Scientist: The target is a DUF952 domain-containing protein from Anaerolinea, possibly just one domain of it. What is the site like?

Colleague: Mostly loops, with a short helical stretch and some strand, mixing nonpolar and charged side chains.

Scientist: The target sequence is MILFHILTASDWERARVEGTYRPESLNHEGFIHFSMRDQLLRVANTLFQGKRDLVVIEVESALLQAPLHLEPPLEGGRELFPHLYGALNLDAVRAVGRLSPEGDGAFVRFPDLHPISTHG

The starting design, an 84-residue minibinder with two helices, is MPMTAEELLEELEFARRLLVIAIRHFLYALDYNAREGVREGEARRALEEGAENVRRAFRRFLEAVRRILREAAEAIRRYLRSNQ

In silico complex, binder last:
Amino acid sequence: MILFHILTASDWERARVEGTYRPESLNHEGFIHFSMRDQLLRVANTLFQGKRDLVVIEVESALLQAPLHLEPPLEGGRELFPHLYGALNLDAVRAVGRLSPEGDGAFVRFPDLHPISTHG
Amino acid sequence: MPMTAEELLEELEFARRLLVIAIRHFLYALDYNAREGVREGEARRALEEGAENVRRAFRRFLEAVRRILREAAEAIRRYLRSNQ
Repeated sequence: MILFHILTASDWERARVEGTYRPESLNHEGFIHFSMRDQLLRVANTLFQGKRDLVVIEVESALLQAPLHLEPPLEGGRELFPHLYGALNLDAVRAVGRLSPEGDGAFVRFPDLHPISTHG
Repeated sequence: MPMTAEELLEELEFARRLLVIAIRHFLYALDYNAREGVREGEARRALEEGAENVRRAFRRFLEAVRRILREAAEAIRRYLRSNQ
């Protein structure tokens, strides 16, 4: 299945240089937060409203090396989100694109994603 | 309006699931911090947050059990009154 993750452009560039993506959520929560396509903009508006230096990465779950679970958040709600329990292997990333808010800070348009090379 | 048996069981199962998930969060975070050499202050904070999340999930689970026992006690009282 296709998953999405919001991160800063600088964190993405750091991940590319290091060859893996290891966000702070791994030490605090034990997993990386992902979204299904229909969850992405809600997450953006809930957690990232007004942020301008964001990208979204598109990930193929079948290529993930760490365990993936669909789980509700501990703080409430019954909606299930994909949680990756380990570092993100970058060869699972299929596309990336900028996520930009509107002038009022809201995210209303799904980002245009561009395929990335699996080598080099 | 009292909860139905199915509603009580659904709440219990959800609370049980959250407890398992909180434990998963805790164990994976603990393992990650140990393997990656995370700074002591950050590691301690993550451990304390994870343990508190497990405790909170456990209290929620216990409350779901208590609700079932409360409903059972009330049903028994109603039965006994109607058979006086």

Colleague: The structures and outcomes we discuss are all computed from modeled complexes, not measured. Each mutant is compared with the baseline, the best design so far.

Scientist: Take p.His25Phe with p.Tyr28His, in the binder's first helix. His25 lies against target Phe31, Leu74 and Tyr85, hydrogen-bonding to the last, while Tyr28 meets target Gly30 and Tyr85. What happens?

Colleague: The mutant comes out far behind in the prediction, with no reliable placement on the target. Disturbing both neighbors of target Tyr85 may be too much, but neither swap can be blamed individually.

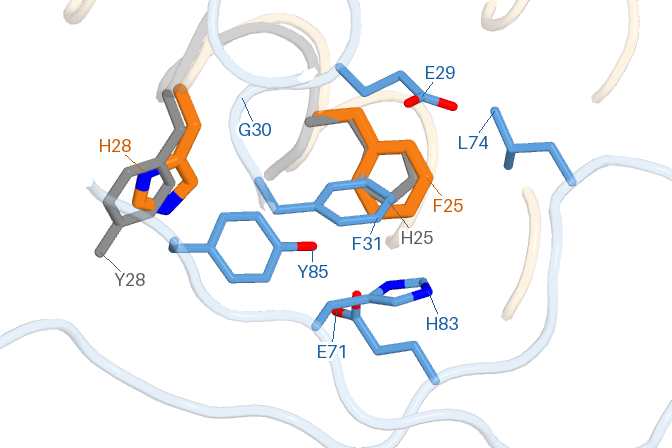
The p.His25Phe and p.Tyr28His swaps near target Phe31 and Tyr85, with old side chains gray, new ones orange and target residues blue. Each close-up shows one of several predicted models, with close polar atoms joined by dashes; the text counts only contacts that most of the models share.

Scientist: What about p.Arg24Asn with p.Tyr32Glu, on the same helix? Arg24 forms a salt bridge with target Glu71 and touches His69 and Tyr85. Tyr32 rests against target Leu26 and Asn27.

Colleague: The pair is predicted to impair binding severely, and the model cannot settle on a complex. Asparagine lacks arginine's charge and reach, and glutamate lacks tyrosine's ring, so either could contribute.

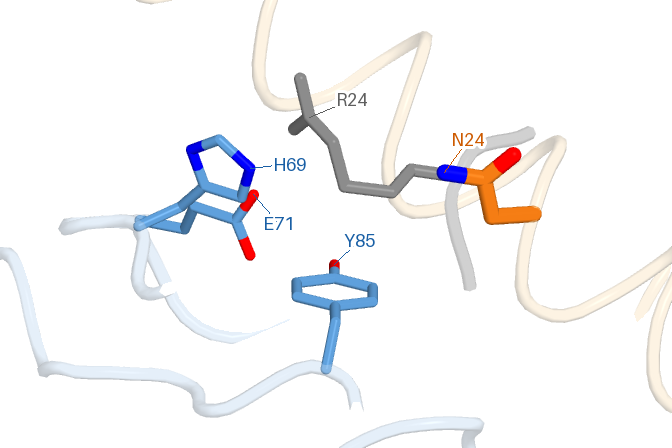
The p.Arg24Asn swap beside target His69, Glu71 and Tyr85.

Scientist: On the second helix, Ala46 just grazes target Asn27 and His28. How does p.Ala46Leu fare?

Colleague: It comes out about level in the prediction, so the baseline stays. Leucine sits more fully against both residues, and binder Asn33 gains a hydrogen bond to target Asn27. Extra contact here apparently adds little.

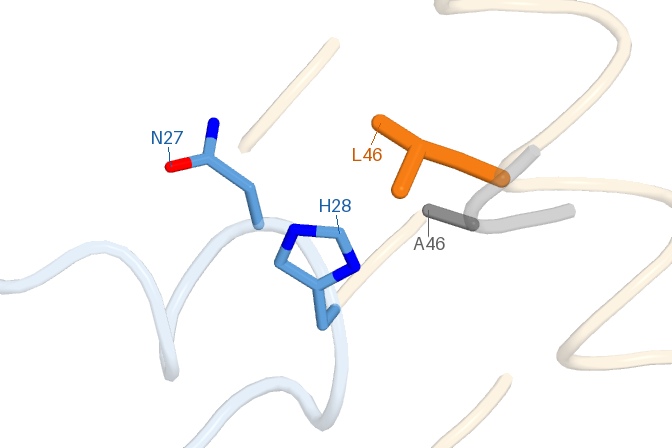
The p.Ala46Leu swap beside target Asn27 and His28.

Scientist: And p.Arg17Met with p.Ala57Phe? Arg17, in the first helix, hydrogen-bonds to the backbone of target Leu70. Ala57, in the second, makes no lasting contact.

Colleague: This mutant is more likely to bind, by the model, and becomes the baseline. Met17 lies against target Pro72, and Phe57 against target Leu74, which binder Asn53 stops touching. Both plausibly cover nonpolar loop surface, though their contributions can't be separated.

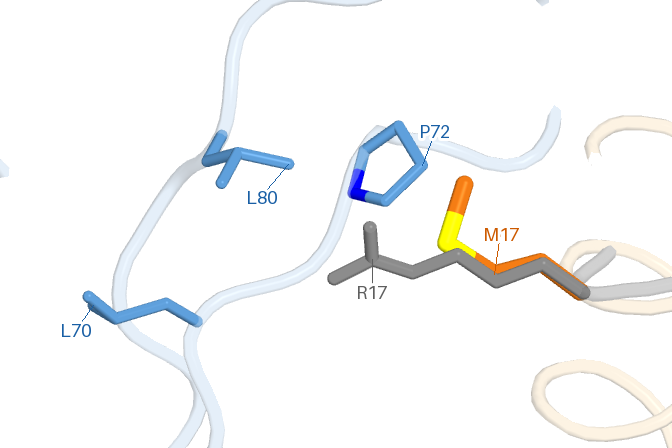
The p.Arg17Met swap among target Leu70, Pro72 and Leu80.

Scientist: Consider p.Phe14Tyr with p.Ile21Ser, both in the first helix. Phe14 now touches target Arg78, and Ile21 lies against target Glu71, Pro72 and Leu74.

Colleague: Together they are predicted to improve binding, and both are carried forward. Tyr14 contacts target Pro72, Gly77 and Arg78 and hydrogen-bonds to the Gly77 backbone. Ser21 hydrogen-bonds to target Glu71. Binder Met17 also reaches target Leu80, and binder Leu18 meets Pro72. Each new hydroxyl finds a partner, which may explain the joint gain.

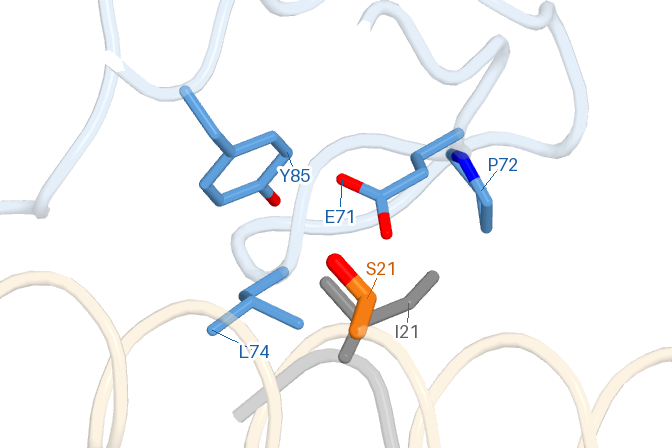
The p.Ile21Ser swap near target Glu71, Pro72, Leu74 and Tyr85.

Scientist: With Met17 against target Pro72 and Leu80, what does p.Met17Glu do?

Colleague: The prediction puts it far behind. Glu17 holds no contact with the target, binder Phe57 leaves target Leu74 for His28 and Glu29, and binder Arg39 comes near the like-charged target Arg22. A carboxylate is costly to bury, so this nonpolar patch probably suits methionine better.

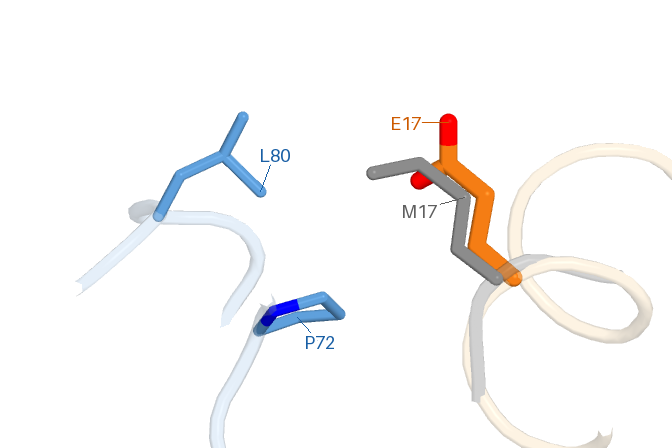
The p.Met17Glu swap beside target Pro72 and Leu80.

Scientist: How about p.Ser21His with p.Tyr32Gln? Ser21 has its hydrogen bond to target Glu71, and Tyr32 covers target Leu26 and Asn27.

Colleague: By the model, that mutant is much less likely to bind. His21 keeps a hydrogen bond to target Glu71, adds another to the Pro72 backbone and touches Phe31 and Leu74. But Gln32 only skims target Asn27, and binder Ala22, His25 and Tyr28 lose contact with target Leu74, Tyr85 and Pro67, respectively. Crowding or the missing ring could be responsible.

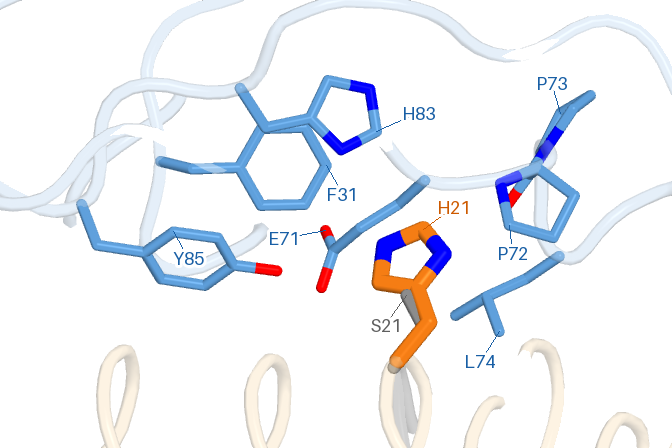
The p.Ser21His swap among target Phe31, Glu71, Pro72 and Leu74.

Scientist: Suppose p.Ser21Tyr comes with p.Glu36Lys. Ser21 bonds to target Glu71, and Glu36, farther along the helix, forms a salt bridge with target Arg22.

Colleague: Predicted binding suffers badly, and no dependable arrangement emerges. Tyrosine may be too bulky for serine's place, and lysine could be repelled by the target's arginine. The pairing leaves both explanations open.

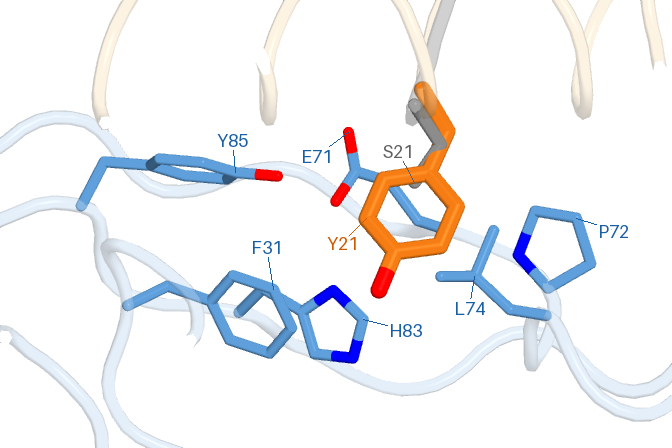
The p.Ser21Tyr swap near target Phe31, Glu71, Pro72 and Tyr85.

Scientist: What of p.Glu10Asp with p.Arg24Ile? Glu10, early in the first helix, brushes target Arg78. Arg24 contacts target Tyr85, hydrogen-bonds to His69 and pairs with Glu71.

Colleague: It falls far behind in the prediction. Asp10 gains a salt bridge to target Arg78, but Ile24 retains only target Tyr85, and binder Tyr14 loses Pro72. The new bridge seemingly cannot make up for what disappears.

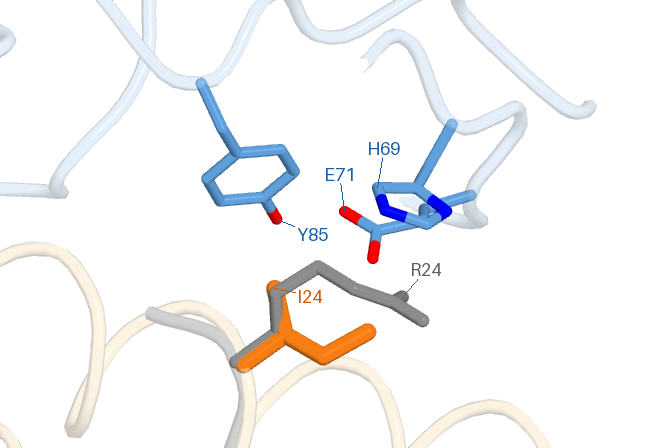
The p.Arg24Ile swap beside target His69, Glu71 and Tyr85.

Scientist: Then there is p.Tyr14Trp with p.Tyr28Val. Tyr14 lies along target Pro72, Gly77 and Arg78, bonding to the Gly77 backbone. Tyr28 touches target Gly30, Pro67 and Tyr85.

Colleague: These swaps are predicted to impair binding greatly. Trp14 keeps its neighbors but loses the hydrogen bond, and Val28 no longer reaches target Pro67. The binder shifts, parting its Met17 from target Pro72 and breaking its Ser21 bond to Glu71. One or both tyrosines may help hold the helix in position.

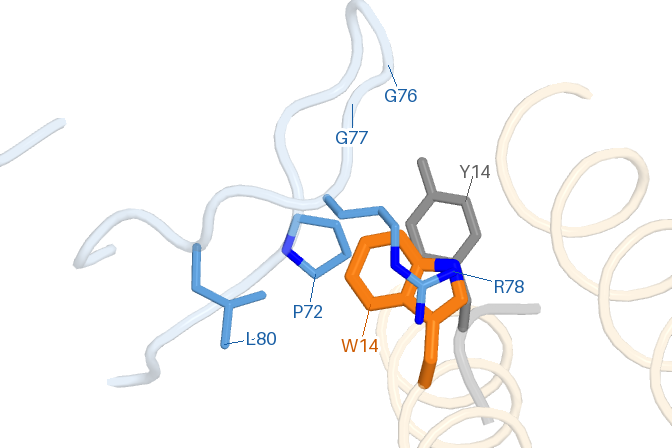
The p.Tyr14Trp swap near target Pro72, Gly77 and Arg78.

Scientist: And p.Ser21Gln with p.Ala29Ile? Ser21 bonds to target Glu71, while Ala29, also in the first helix, lightly touches the target from Leu26 through Gly30.

Colleague: The model makes binding much less likely. Gln21 contacts target Glu71, Pro72 and Leu74, but its hydrogen bond goes to the Pro72 backbone instead. Ile29 makes no stable contact, and binder Ala22 and Tyr28 lose target Leu74 and Pro67. Either larger side chain might keep the helix from seating closely.

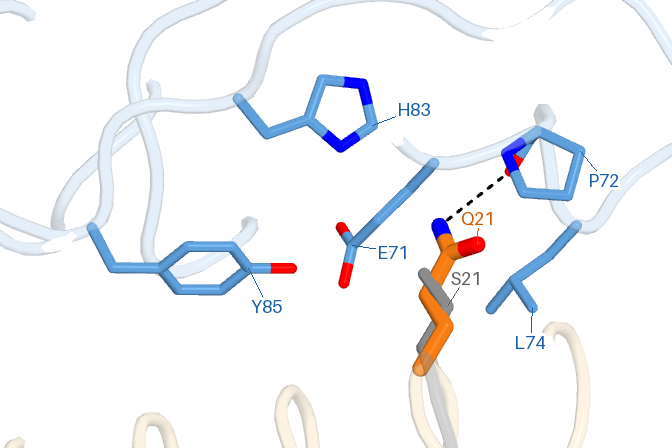
The p.Ser21Gln swap among target Glu71, Pro72 and Leu74.

Scientist: What does p.Tyr32Met do alone, where the ring rests on target Leu26 and Asn27?

Colleague: It comes out far behind in the prediction, without a trustworthy pose. This isolates the position and fits the mutants carrying glutamate or glutamine there. I infer that this surface favors a broad, rigid ring over a flexible chain, even a nonpolar one.

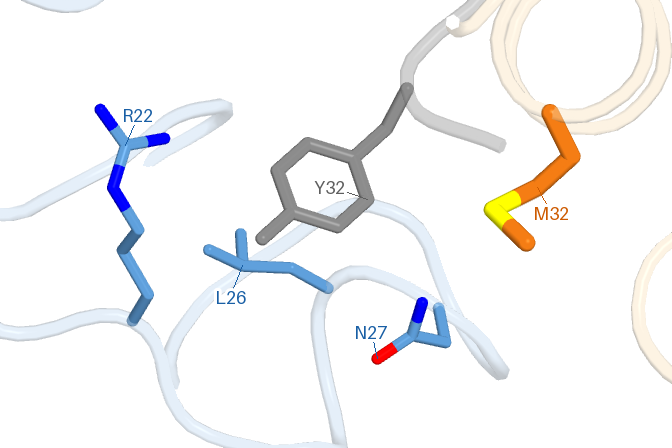
The p.Tyr32Met swap, laid onto the baseline's pose, near target Arg22, Leu26 and Asn27.

Scientist: And p.Arg24Ile by itself, replacing the arginine that engages target His69, Glu71 and Tyr85?

Colleague: That alone is predicted to impair binding sharply. Ile24 touches only target Tyr85, so the salt bridge and the His69 hydrogen bond are gone. A long, positive side chain seems important here, consistent with the asparagine mutant too.

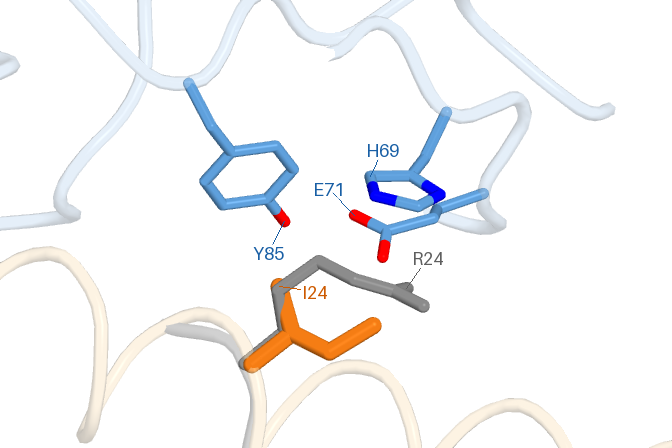
The p.Arg24Ile swap with target His69, Glu71 and Tyr85.

Scientist: In this baseline, His25 sits against target Phe31, Leu74 and Tyr85. What follows from p.His25Gln?

Colleague: The mutant comes out ahead in the prediction and becomes the baseline. Gln25 keeps those contacts and adds target Glu29, although binder Asn33 loses a hydrogen bond to target Asn27. A flexible, polar side chain may fit this mixed surface better than a ring, which also agrees with the earlier phenylalanine mutant.

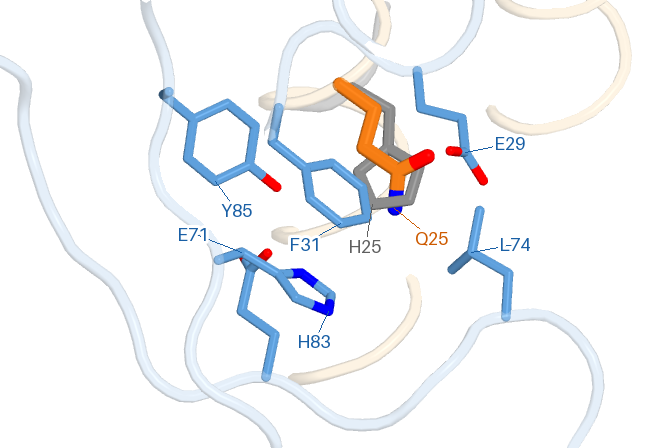
The p.His25Gln swap among target Glu29, Phe31, Leu74 and Tyr85.

Scientist: How about p.Glu36Ser with p.Glu42Gln? Glu36 pairs with target Arg22, while Glu42, in the second helix, sits near the like-charged target Glu24.

Colleague: Predicted binding is essentially unchanged, so neither is kept. Ser36 gives up the salt bridge and just grazes target Asn27, while Gln42 removes the like-charge pairing and makes no firm contact. The effects may cancel, or both may be small.

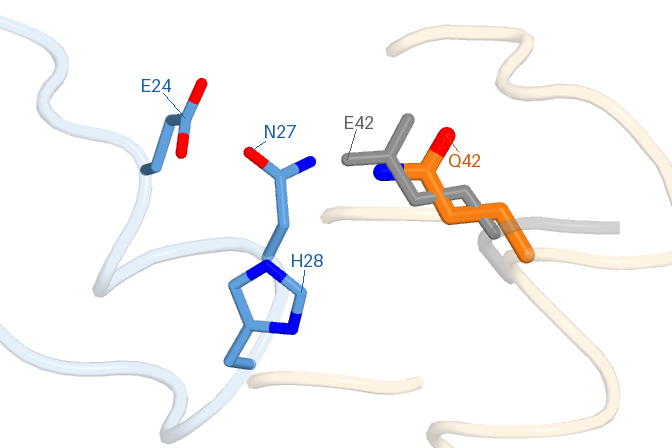
The p.Glu42Gln swap near target Glu24, Asn27 and His28.

Scientist: What about p.Ala72Ile with p.Ser82Glu? Both positions are on the second helix, without persistent target contacts.

Colleague: The prediction is about even, and the baseline stands. Neither new residue engages the target, probably explaining the tie. Binder Arg60 nears the like-charged target Arg78 without evident cost.

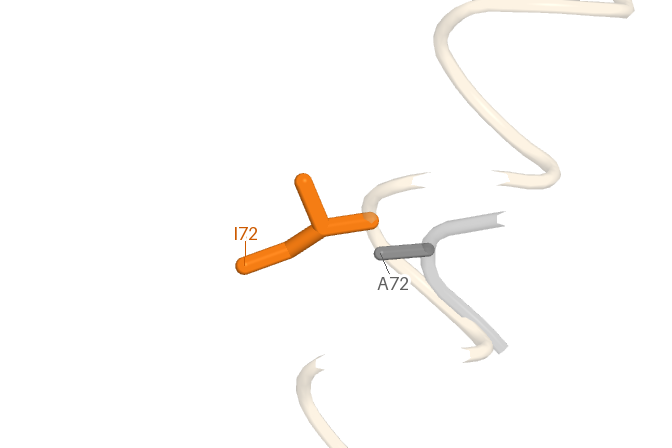
The p.Ala72Ile swap, with no target residue close enough to draw.

Scientist: On the first helix, neither Arg16 nor Leu30 holds a target contact. How do p.Arg16Leu and p.Leu30Ala fare?

Colleague: By the model, binding is about as likely as before, and they aren't adopted. The replacements also stay clear of the target, so even this helix seems to have tolerant positions.

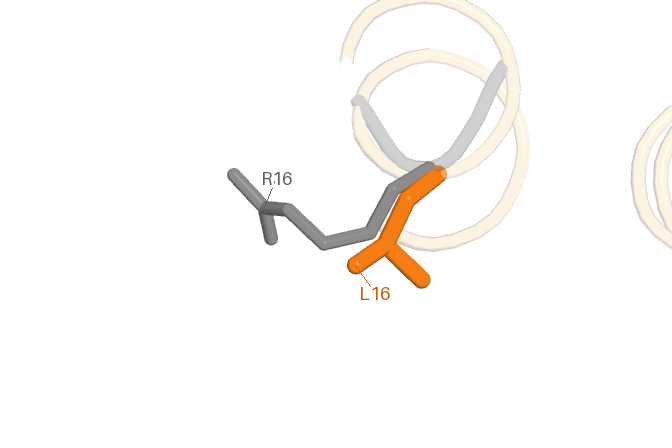
The p.Arg16Leu swap, with no target residue near enough to show.

Scientist: And p.Arg45Glu with p.Leu80Phe, at second-helix positions that don't engage the target?

Colleague: The mutant ties with the baseline in the prediction and isn't kept. Neither the reversed charge nor the new ring finds a target partner, presumably why so little changes.

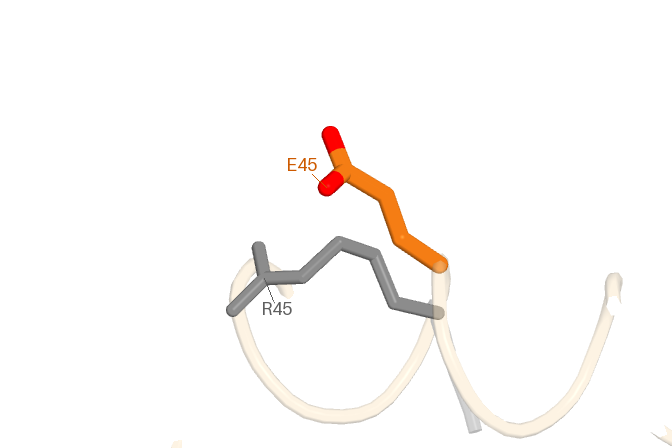
The p.Arg45Glu swap, with no target residue in drawing range.

Scientist: Arg66, on that helix, also lacks a regular target partner. What does p.Arg66Glu do?

Colleague: It makes no appreciable difference to predicted binding, so the baseline holds. Glu66 stays off the target. Binder Asn33 regains a hydrogen bond to target Asn27, but that bond comes and goes without tracking the outcomes.

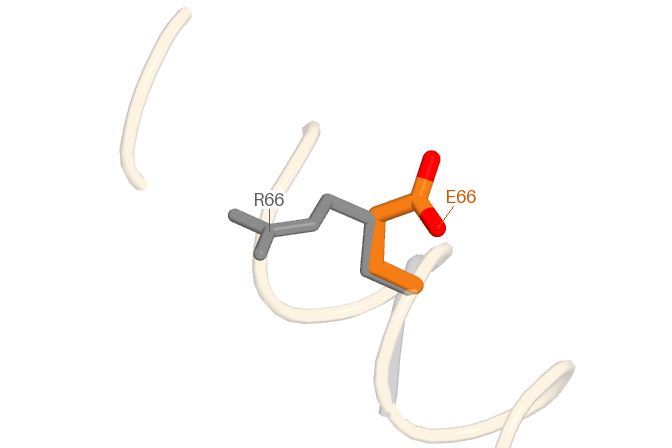
The p.Arg66Glu swap, with no target residue close enough to appear.

Scientist: Which design is best overall?

Colleague: The one carrying p.Phe14Tyr, p.Arg17Met, p.Ile21Ser, p.His25Gln and p.Ala57Phe. It comes out far ahead of the start in the prediction, with a confidently modeled interface.

Its sequence is MPMTAEELLEELEYARMLLVSAIRQFLYALDYNAREGVREGEARRALEEGAENVRRFFRRFLEAVRRILREAAEAIRRYLRSNQ

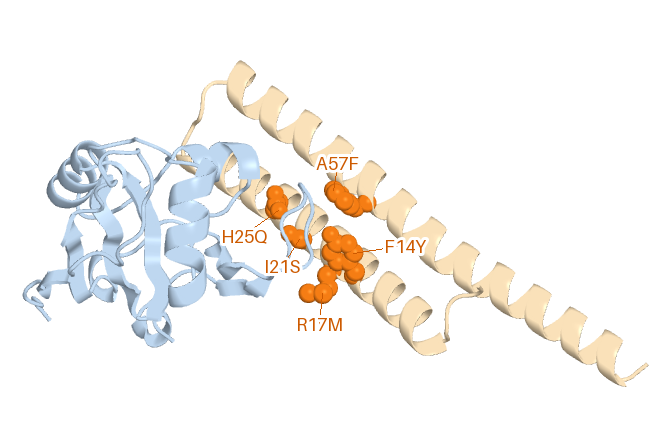
The whole final complex, with the target pale blue, the binder pale orange and side chains that differ from the start as orange spheres.

Scientist: So what does this target want from a binder?

Colleague: The predictions favor an interface carried mainly by the binder's first helix. Single swaps support a nonpolar Met17 against target Pro72 and Leu80, a long, positive Arg24 at target His69 and Glu71, a flexible, polar Gln25 by target Glu29 and Phe31, and an aromatic Tyr32 over target Leu26 and Asn27.

Paired swaps suggest, less firmly, Tyr14 bonding to the target's Gly77 backbone, a small Ser21 bonding to target Glu71, Tyr28 reaching target Pro67 and Tyr85, and Phe57 covering target Leu74.

The predictions argue against a negative charge at binder position 17, losing the arginine at 24 or the ring at 32, and probably against enlarging Ser21. Swaps away from the interface offer no predicted gain, and added contacts seem to help only when the existing anchors stay seated.